The target is a cupin domain-containing protein from Rhodoligotrophos. Its site spans several strands and the loops beside them, mixing acidic side chains with nonpolar patches. The binder is a 74-residue minibinder that lays two helices against this surface.

Target sequence: MGIITLDRHAPDSPKPEADRPGKVISGNPTNITWNFTEHEDGRLVSGMWESEVGKWEASFPEWEFCHIISGEVIITVGNKATTYRAGDAFVMEPGLVCTWEVTQKLLKHYVILAPKG

Starting binder: VPNLSGPEFLPIRMEMMKILREMRVILRRMIRILEEMKNRSNNMREREILRRMIRILRGMVEILRSMLTRLRHQ

The predicted pose of the binder on its target:
Amino acid sequence: MGIITLDRHAPDSPKPEADRPGKVISGNPTNITWNFTEHEDGRLVSGMWESEVGKWEASFPEWEFCHIISGEVIITVGNKATTYRAGDAFVMEPGLVCTWEVTQKLLKHYVILAPKG
Amino acid sequence: VPNLSGPEFLPIRMEMMKILREMRVILRRMIRILEEMKNRSNNMREREILRRMIRILRGMVEILRSMLTRLRHQ
Repeated sequence: MGIITLDRHAPDSPKPEADRPGKVISGNPTNITWNFTEHEDGRLVSGMWESEVGKWEASFPEWEFCHIISGEVIITVGNKATTYRAGDAFVMEPGLVCTWEVTQKLLKHYVILAPKG
Repeated sequence: VPNLSGPEFLPIRMEMMKILREMRVILRRMIRILEEMKNRSNNMREREILRRMIRILRGMVEILRSMLTRLRHQ
């Protein structure tokens, strides 16, 4: 109604949606998405995402804010690798191509904004 | 169907996601119209038919949302 709490354990939490990356490099990185909020017919969404340990090639068509709740991920863009852990936050801009290496089971909050088009 | 996670598929993913969002706009508009028709109706049979149509369209909106979710993190 006015406030939507992102709590995946609440009885009214969204149904978890499981998937896998398509270009897995190593491990078995299954992930789960909880889509909590949606505005503008899916142009703006927010929720939680969890991934098992693994490494994959990733690309991101949308602007995305990430806040790491727990775990650890190494994100490599070109030759530059950056490690993110609990409490860290970052933004991925549309068109980003990178690798994600989840080294400890990762949980994050996200906000995604589709490009105007 | 091949996975669309590679960078070579990024334009296709973006186009598909745009189309899915546009379809959802149209479906939500149709739902709004049907809800207005239902609220104005005094015919019980007509209201029941409209209720069923709205339920079907809401199901389609949810399917499209699920497809968007999968395309987002490929």

All structures and outcomes here are computational predictions, with no experiment behind them. Each variant makes substitutions in the binder and is compared with the parent sequence, the best design up to that point.

With Met14→Val + Arg21→Ile, binding is expected to stay level with the parent sequence. Both positions are in the first helix. Val14 only grazes the target's Pro61, where methionine packs. Ile21 gives up a salt bridge to the target's Glu62 but still rests on Gly42 and Arg43, so nonpolar contact may be enough here.

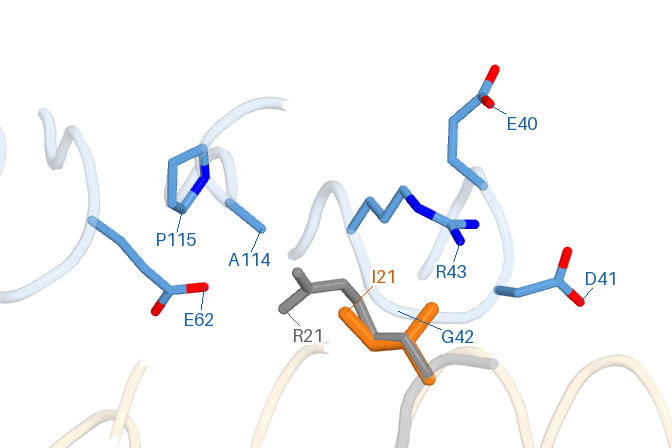
Arg21→Ile near the target's Asp41, Gly42, Arg43 and Glu62, with the old side chain gray, the new one orange and target residues blue. Each close-up shows one of several predicted models, with close polar atoms joined by dashes; only those that persist from model to model count as bonds in the text.

Lys18→Asn + Val25→Arg appears inconsequential for predicted binding. The shorter Asn18 loses lysine's hydrogen bond to the backbone of the target's Gly117. Arg25, further along the first helix, leans on the target's Asp41 as valine does, without forming a salt bridge.

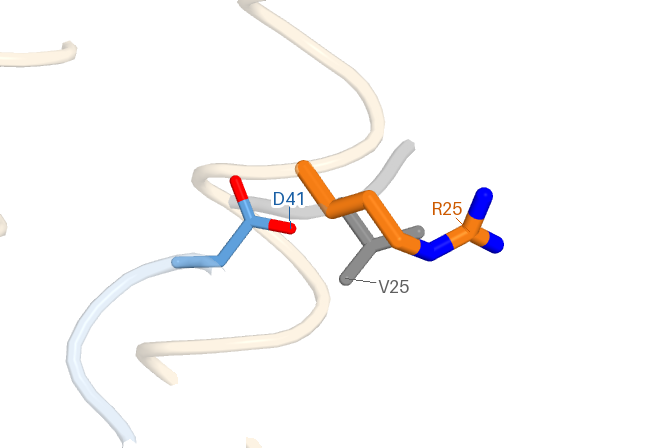
Val25→Arg beside the target's Asp41.

Modeling suggests that, with Lys18→Thr + Arg65→Val, the binder loses affinity. Thr18 also lets go of the target's Gly117, while Val65, in the second helix, cannot keep arginine's salt bridge to Glu17. The binder's Arg28 loses its bridge to Asp41 too. These polar losses may add up, and the parent stays.

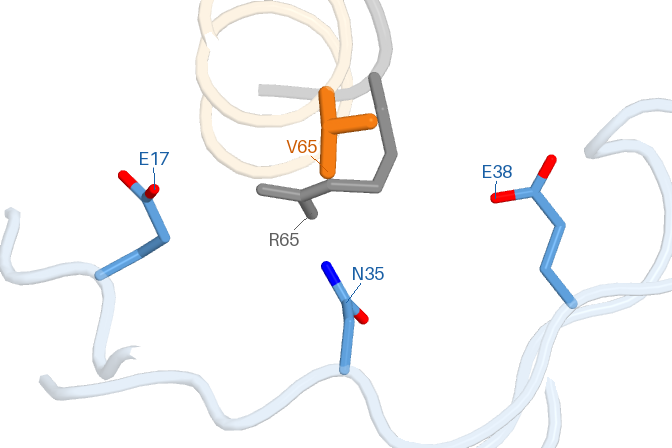
Arg65→Val with the target's Glu17, Asn35 and Glu38.

Leu10→Ile + Arg28→Ser is expected to leave binding about where it was. Ile10, early in the first helix, fits against the target's Ser59, Pro61 and Gly95 just as leucine does. Ser28 gives up salt bridges to the target's Glu38 and Asp41, suggesting that these are dispensable here.

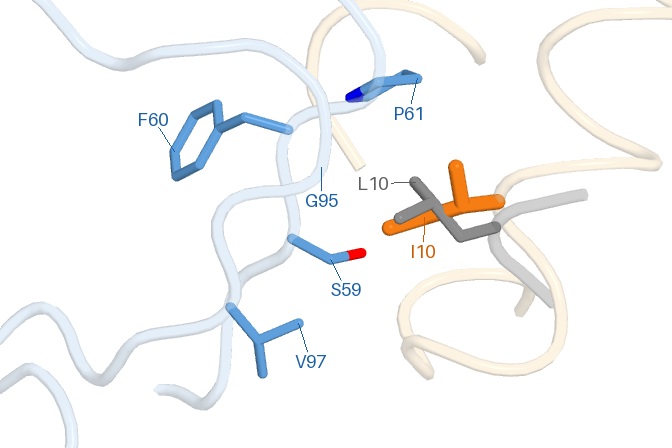
Leu10→Ile against the target's Ser59, Pro61 and Gly95.

Leu10→Ile + Gln74→Leu appears neutral in the prediction. Isoleucine again preserves the packing at position 10. At the binder's C-terminus, glutamine and leucine both merely brush the target near Ser59, so there is little contact to change.

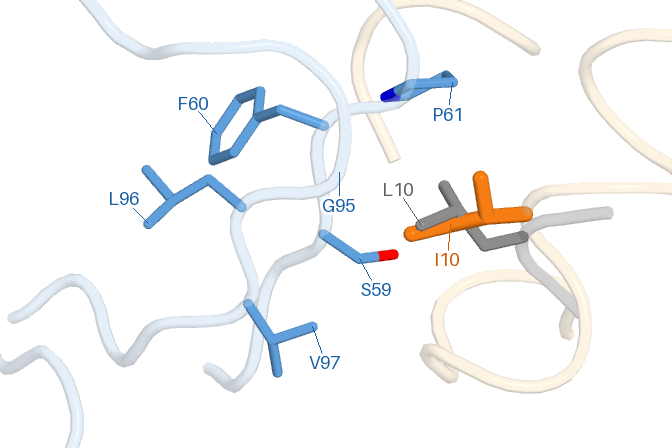
Leu10→Ile among the target's Ser59, Phe60, Pro61 and Val97.

With Ser5→Gln + His73→Val, the modeled binder retains its affinity. Gln5, in the N-terminal loop, loses a hydrogen bond to the target's Lys23 but keeps the one to Ser59, which uses the binder's backbone. At the end of the second helix, Val73 makes only glancing contact with the target's Trp49, against which histidine packs.

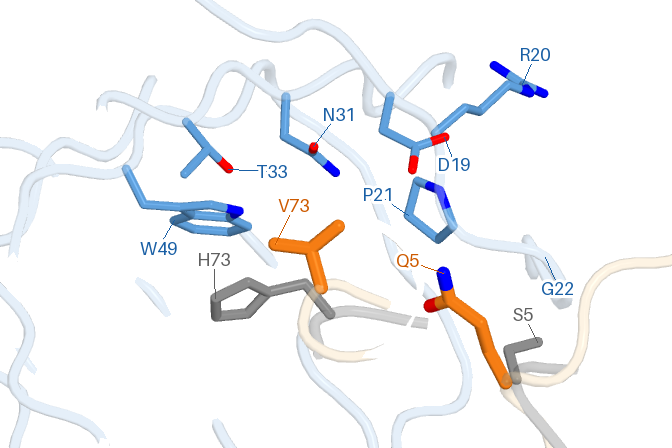
Ser5→Gln + His73→Val, with the target's Pro21, Gly22, Thr33 and Trp49.

For Met14→Ala + Arg65→Lys, binding is expected to match the parent's. Ala14 largely withdraws from the target's Pro61, and Lys65 loses the bridge to Glu17 despite keeping a positive charge. Neither contact seems essential.

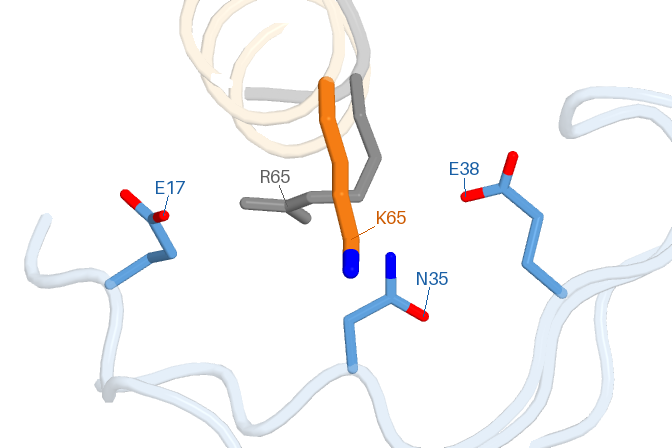
Arg65→Lys near the target's Glu17, Asn35 and Glu38.

Arg13→Tyr + Arg72→Gln appears detrimental to predicted binding. In the first helix, Tyr13 loses arginine's hydrogen bonds to the target's Ser59 and its packing on Pro61. In the second, Arg72 bonds to the target's Gly42 backbone, pairs with Glu62 and lies on Val45 and Ile112. Glutamine, shorter and neutral, manages only a hydrogen bond to Glu62 and contact with Ile112. Either substitution could explain the drop.

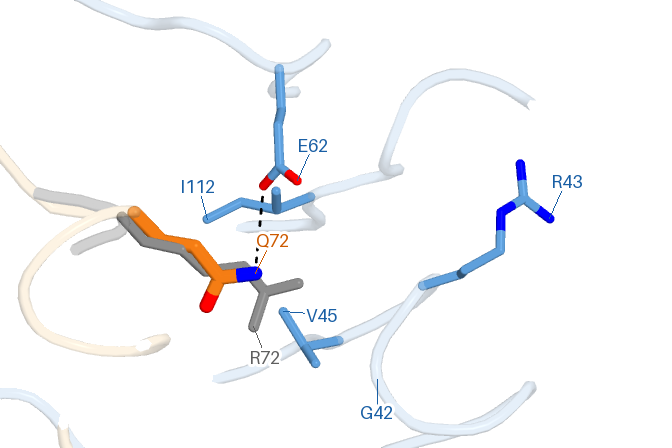
Arg72→Gln among the target's Gly42, Val45, Glu62 and Ile112.

Modeling suggests that, with Ser66→Arg + His73→Met, the binder gains affinity, and this variant becomes the parent sequence. Met73 trades histidine's contact with the target's Trp49 for packing on Tyr110 and Ile112, a surface well suited to a flexible nonpolar chain. Arg66, also in the second helix, sits near the like charge of the target's Lys15. Methionine is thus the likelier source of the gain, though the two arrive together.

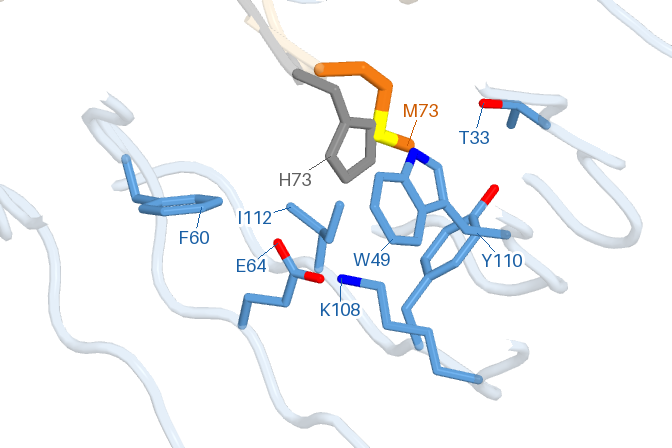
His73→Met with the target's Trp49, Tyr110 and Ile112.

With Arg66→Leu + Gln74→Arg, binding is expected to fall below the new parent's. Leu66 removes the like-charge pairing and Arg74 gains a salt bridge to the target's Asp19, both seemingly favorable. Elsewhere, the binder's Arg21 and Thr69 lose packing on Gly42 and Thr33, but the contacts offer no clear explanation.

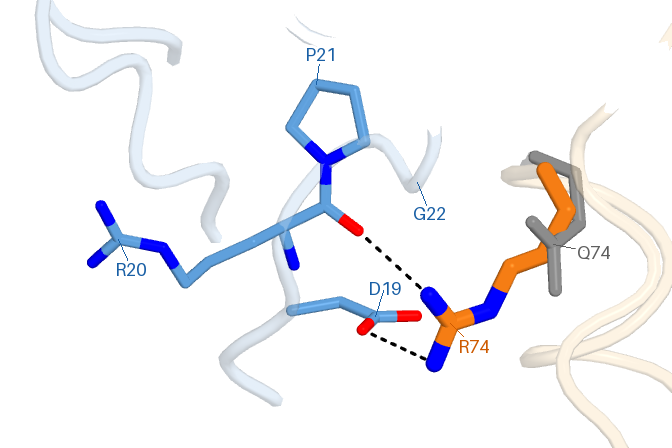
Gln74→Arg near the target's Asp19, Arg20 and Pro21.

Val25→Asn + Arg72→Val appears severely detrimental to predicted binding, and the binder no longer has a reliable modeled position. Valine has neither the reach nor the charge to reproduce Arg72's bonds to the target's Gly42 and Glu62. That is a plausible cause, although Asn25, replacing a residue that rests on the target's Asp41, may contribute.

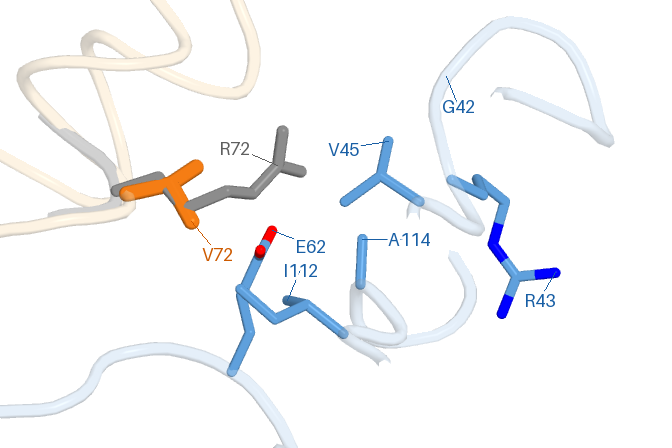
Arg72→Val with the target's Gly42, Val45, Glu62 and Ile112.

With Arg21→Glu + Arg28→Ala, the modeled binder loses a great deal of affinity. Glu21 puts a negative charge beside the target's Glu62, turning attraction into repulsion, while Ala28 abandons the bridges to Glu38 and Asp41. Since variants with Ile21 or Ser28 hold level, the charge reversal is the stronger suspect.

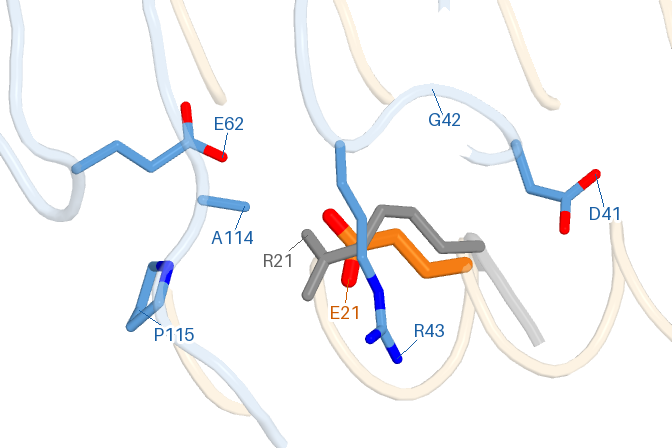
Arg21→Glu near the target's Asp41, Arg43 and Glu62.

For Arg21→Leu + Arg66→Gln, binding is expected to stay level. Leu21 keeps the packing on the target's Gly42 and Arg43 without the salt bridge, again suggesting that an uncharged side chain serves here. Gln66 only skims the target's Glu17, and removing the charge near Lys15 brings no evident benefit.

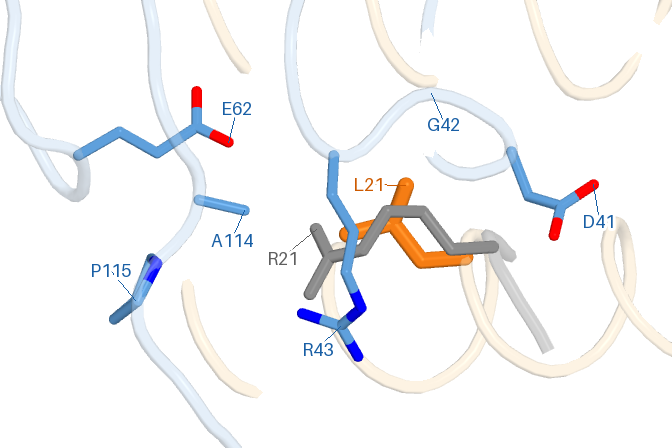
Arg21→Leu against the target's Gly42 and Arg43, near Glu62.

Arg24→Ile + Val25→Ala appears beneficial to predicted binding, and both substitutions pass into the parent sequence. Ile24 exchanges a salt bridge to the target's Glu38 for packing on Asp41, which the smaller Ala25 still touches. The binder's Thr69 also regains contact with Glu17. The pair may let the first helix settle more snugly on the Asp41 loop, though their separate effects are unknown.

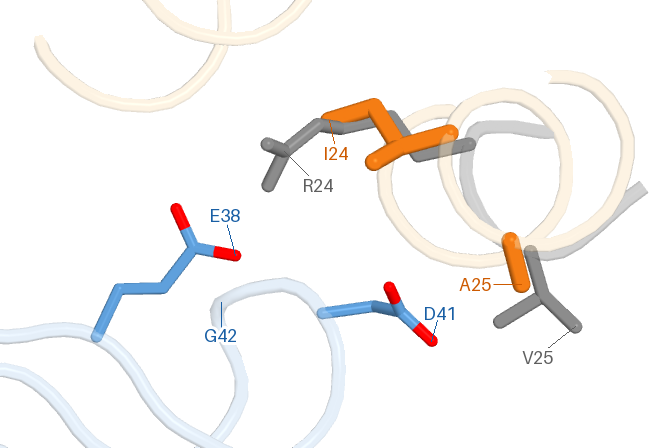
Arg24→Ile + Val25→Ala beside the target's Glu38, Asp41 and Gly42.

Modeling suggests that, with Thr69→Leu + Arg72→His, affinity falls sharply, and no dependable placement of the binder emerges. Leucine is bulkier than Thr69, which sits against the target's Glu17 and Thr33. Histidine is shorter than Arg72 and mostly neutral, so it is unlikely to preserve the bridge to the target's Glu62. This adds to the case for arginine without clearing Leu69.

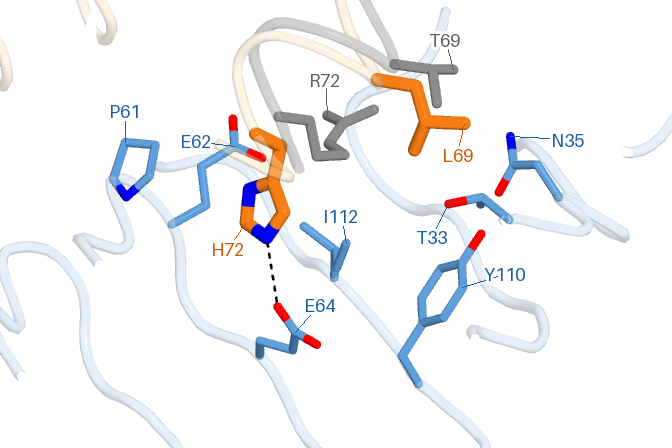
Thr69→Leu + Arg72→His with the target's Thr33, Asn35, Glu62 and Ile112.

With Met14→Ala + Met16→Val, binding is expected to increase, and this variant becomes the parent sequence. The contacts do not explain why: Ala14 loses most of its contact with the target's Pro61, neither residue at position 16 engages the target steadily, and the second helix sheds some packing. An indirect effect through the first helix is possible.

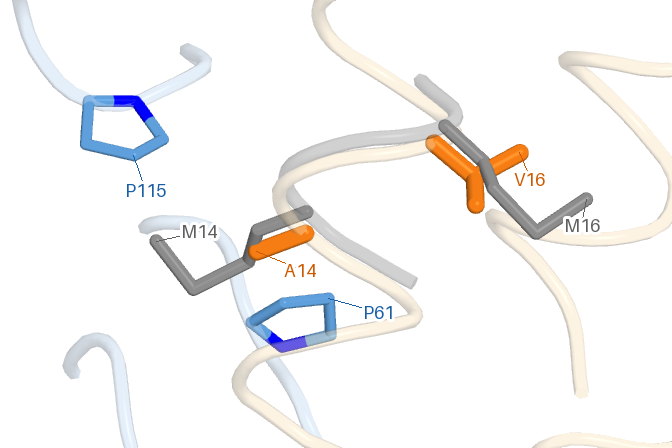
Met14→Ala + Met16→Val, with the target's Pro61 and Pro115.

Leu10→Phe + Leu68→Ile appears strongly detrimental to predicted binding, so the parent stays. Phe10 keeps leucine's contacts and adds the target's Phe60, while Ile68 loses only a faint touch on Gly42. The contacts alone do not account for this. The ring may be too bulky, or the β-branched isoleucine may disturb the second helix.

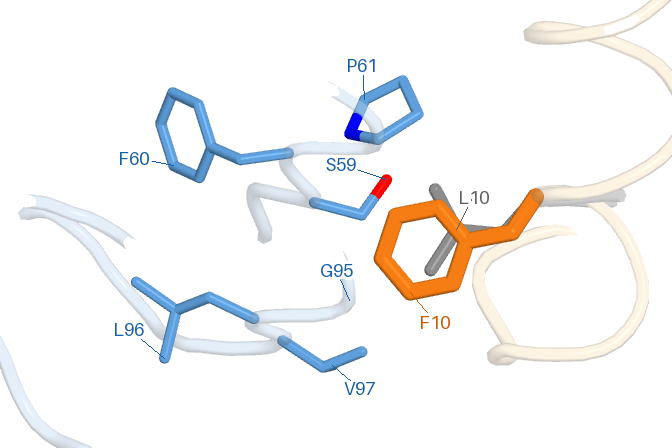
Leu10→Phe among the target's Ser59, Phe60, Pro61 and Gly95.

The best design overall carries Met14→Ala + Met16→Val + Arg24→Ile + Val25→Ala + Ser66→Arg + His73→Met. It is predicted to bind far better than the starting binder, with a confidently modeled interface.

Final binder: VPNLSGPEFLPIRAEVMKILREMIAILRRMIRILEEMKNRSNNMREREILRRMIRILRGMVEILRRMLTRLRMQ

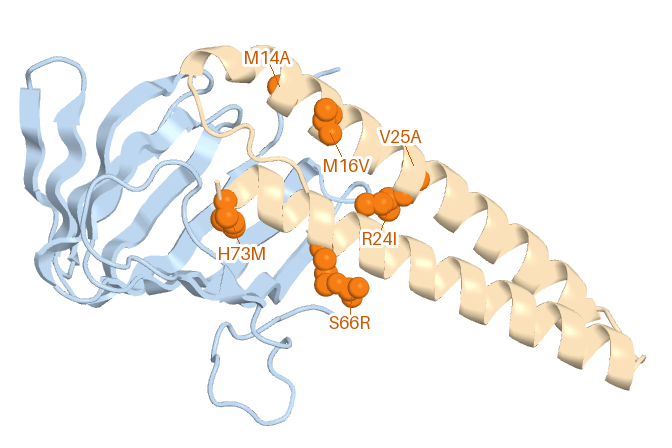
The final complex, with the target pale blue, the binder pale orange and side chains that differ from the start as orange spheres.

For this target, the predictions favor a long, positively charged side chain at binder position 72, where arginine pairs with the target's Glu62, bonds to Gly42 and lies across Val45 and Ile112. Every variant replacing it fares worse, though each has a second substitution. Nearby, the favored design has Met73 on the target's Tyr110 and a small, polar Thr69 against Thr33 and Asn35.

Along the binder's first helix, the predictions favor leucine or isoleucine at position 10 and a retained Arg13, both facing the target's Ser59 and Pro61. Position 21 accepts arginine or an aliphatic side chain, position 14 can be small, and Ile24 with Ala25 suits the target's Asp41 loop. The modeled salt bridges from binder positions 21, 24, 28 and 65 each seem expendable. The main things to avoid are a shorter, uncharged residue at 72, a negative charge at 21 beside the target's Glu62 and, more tentatively, Phe10 together with Ile68.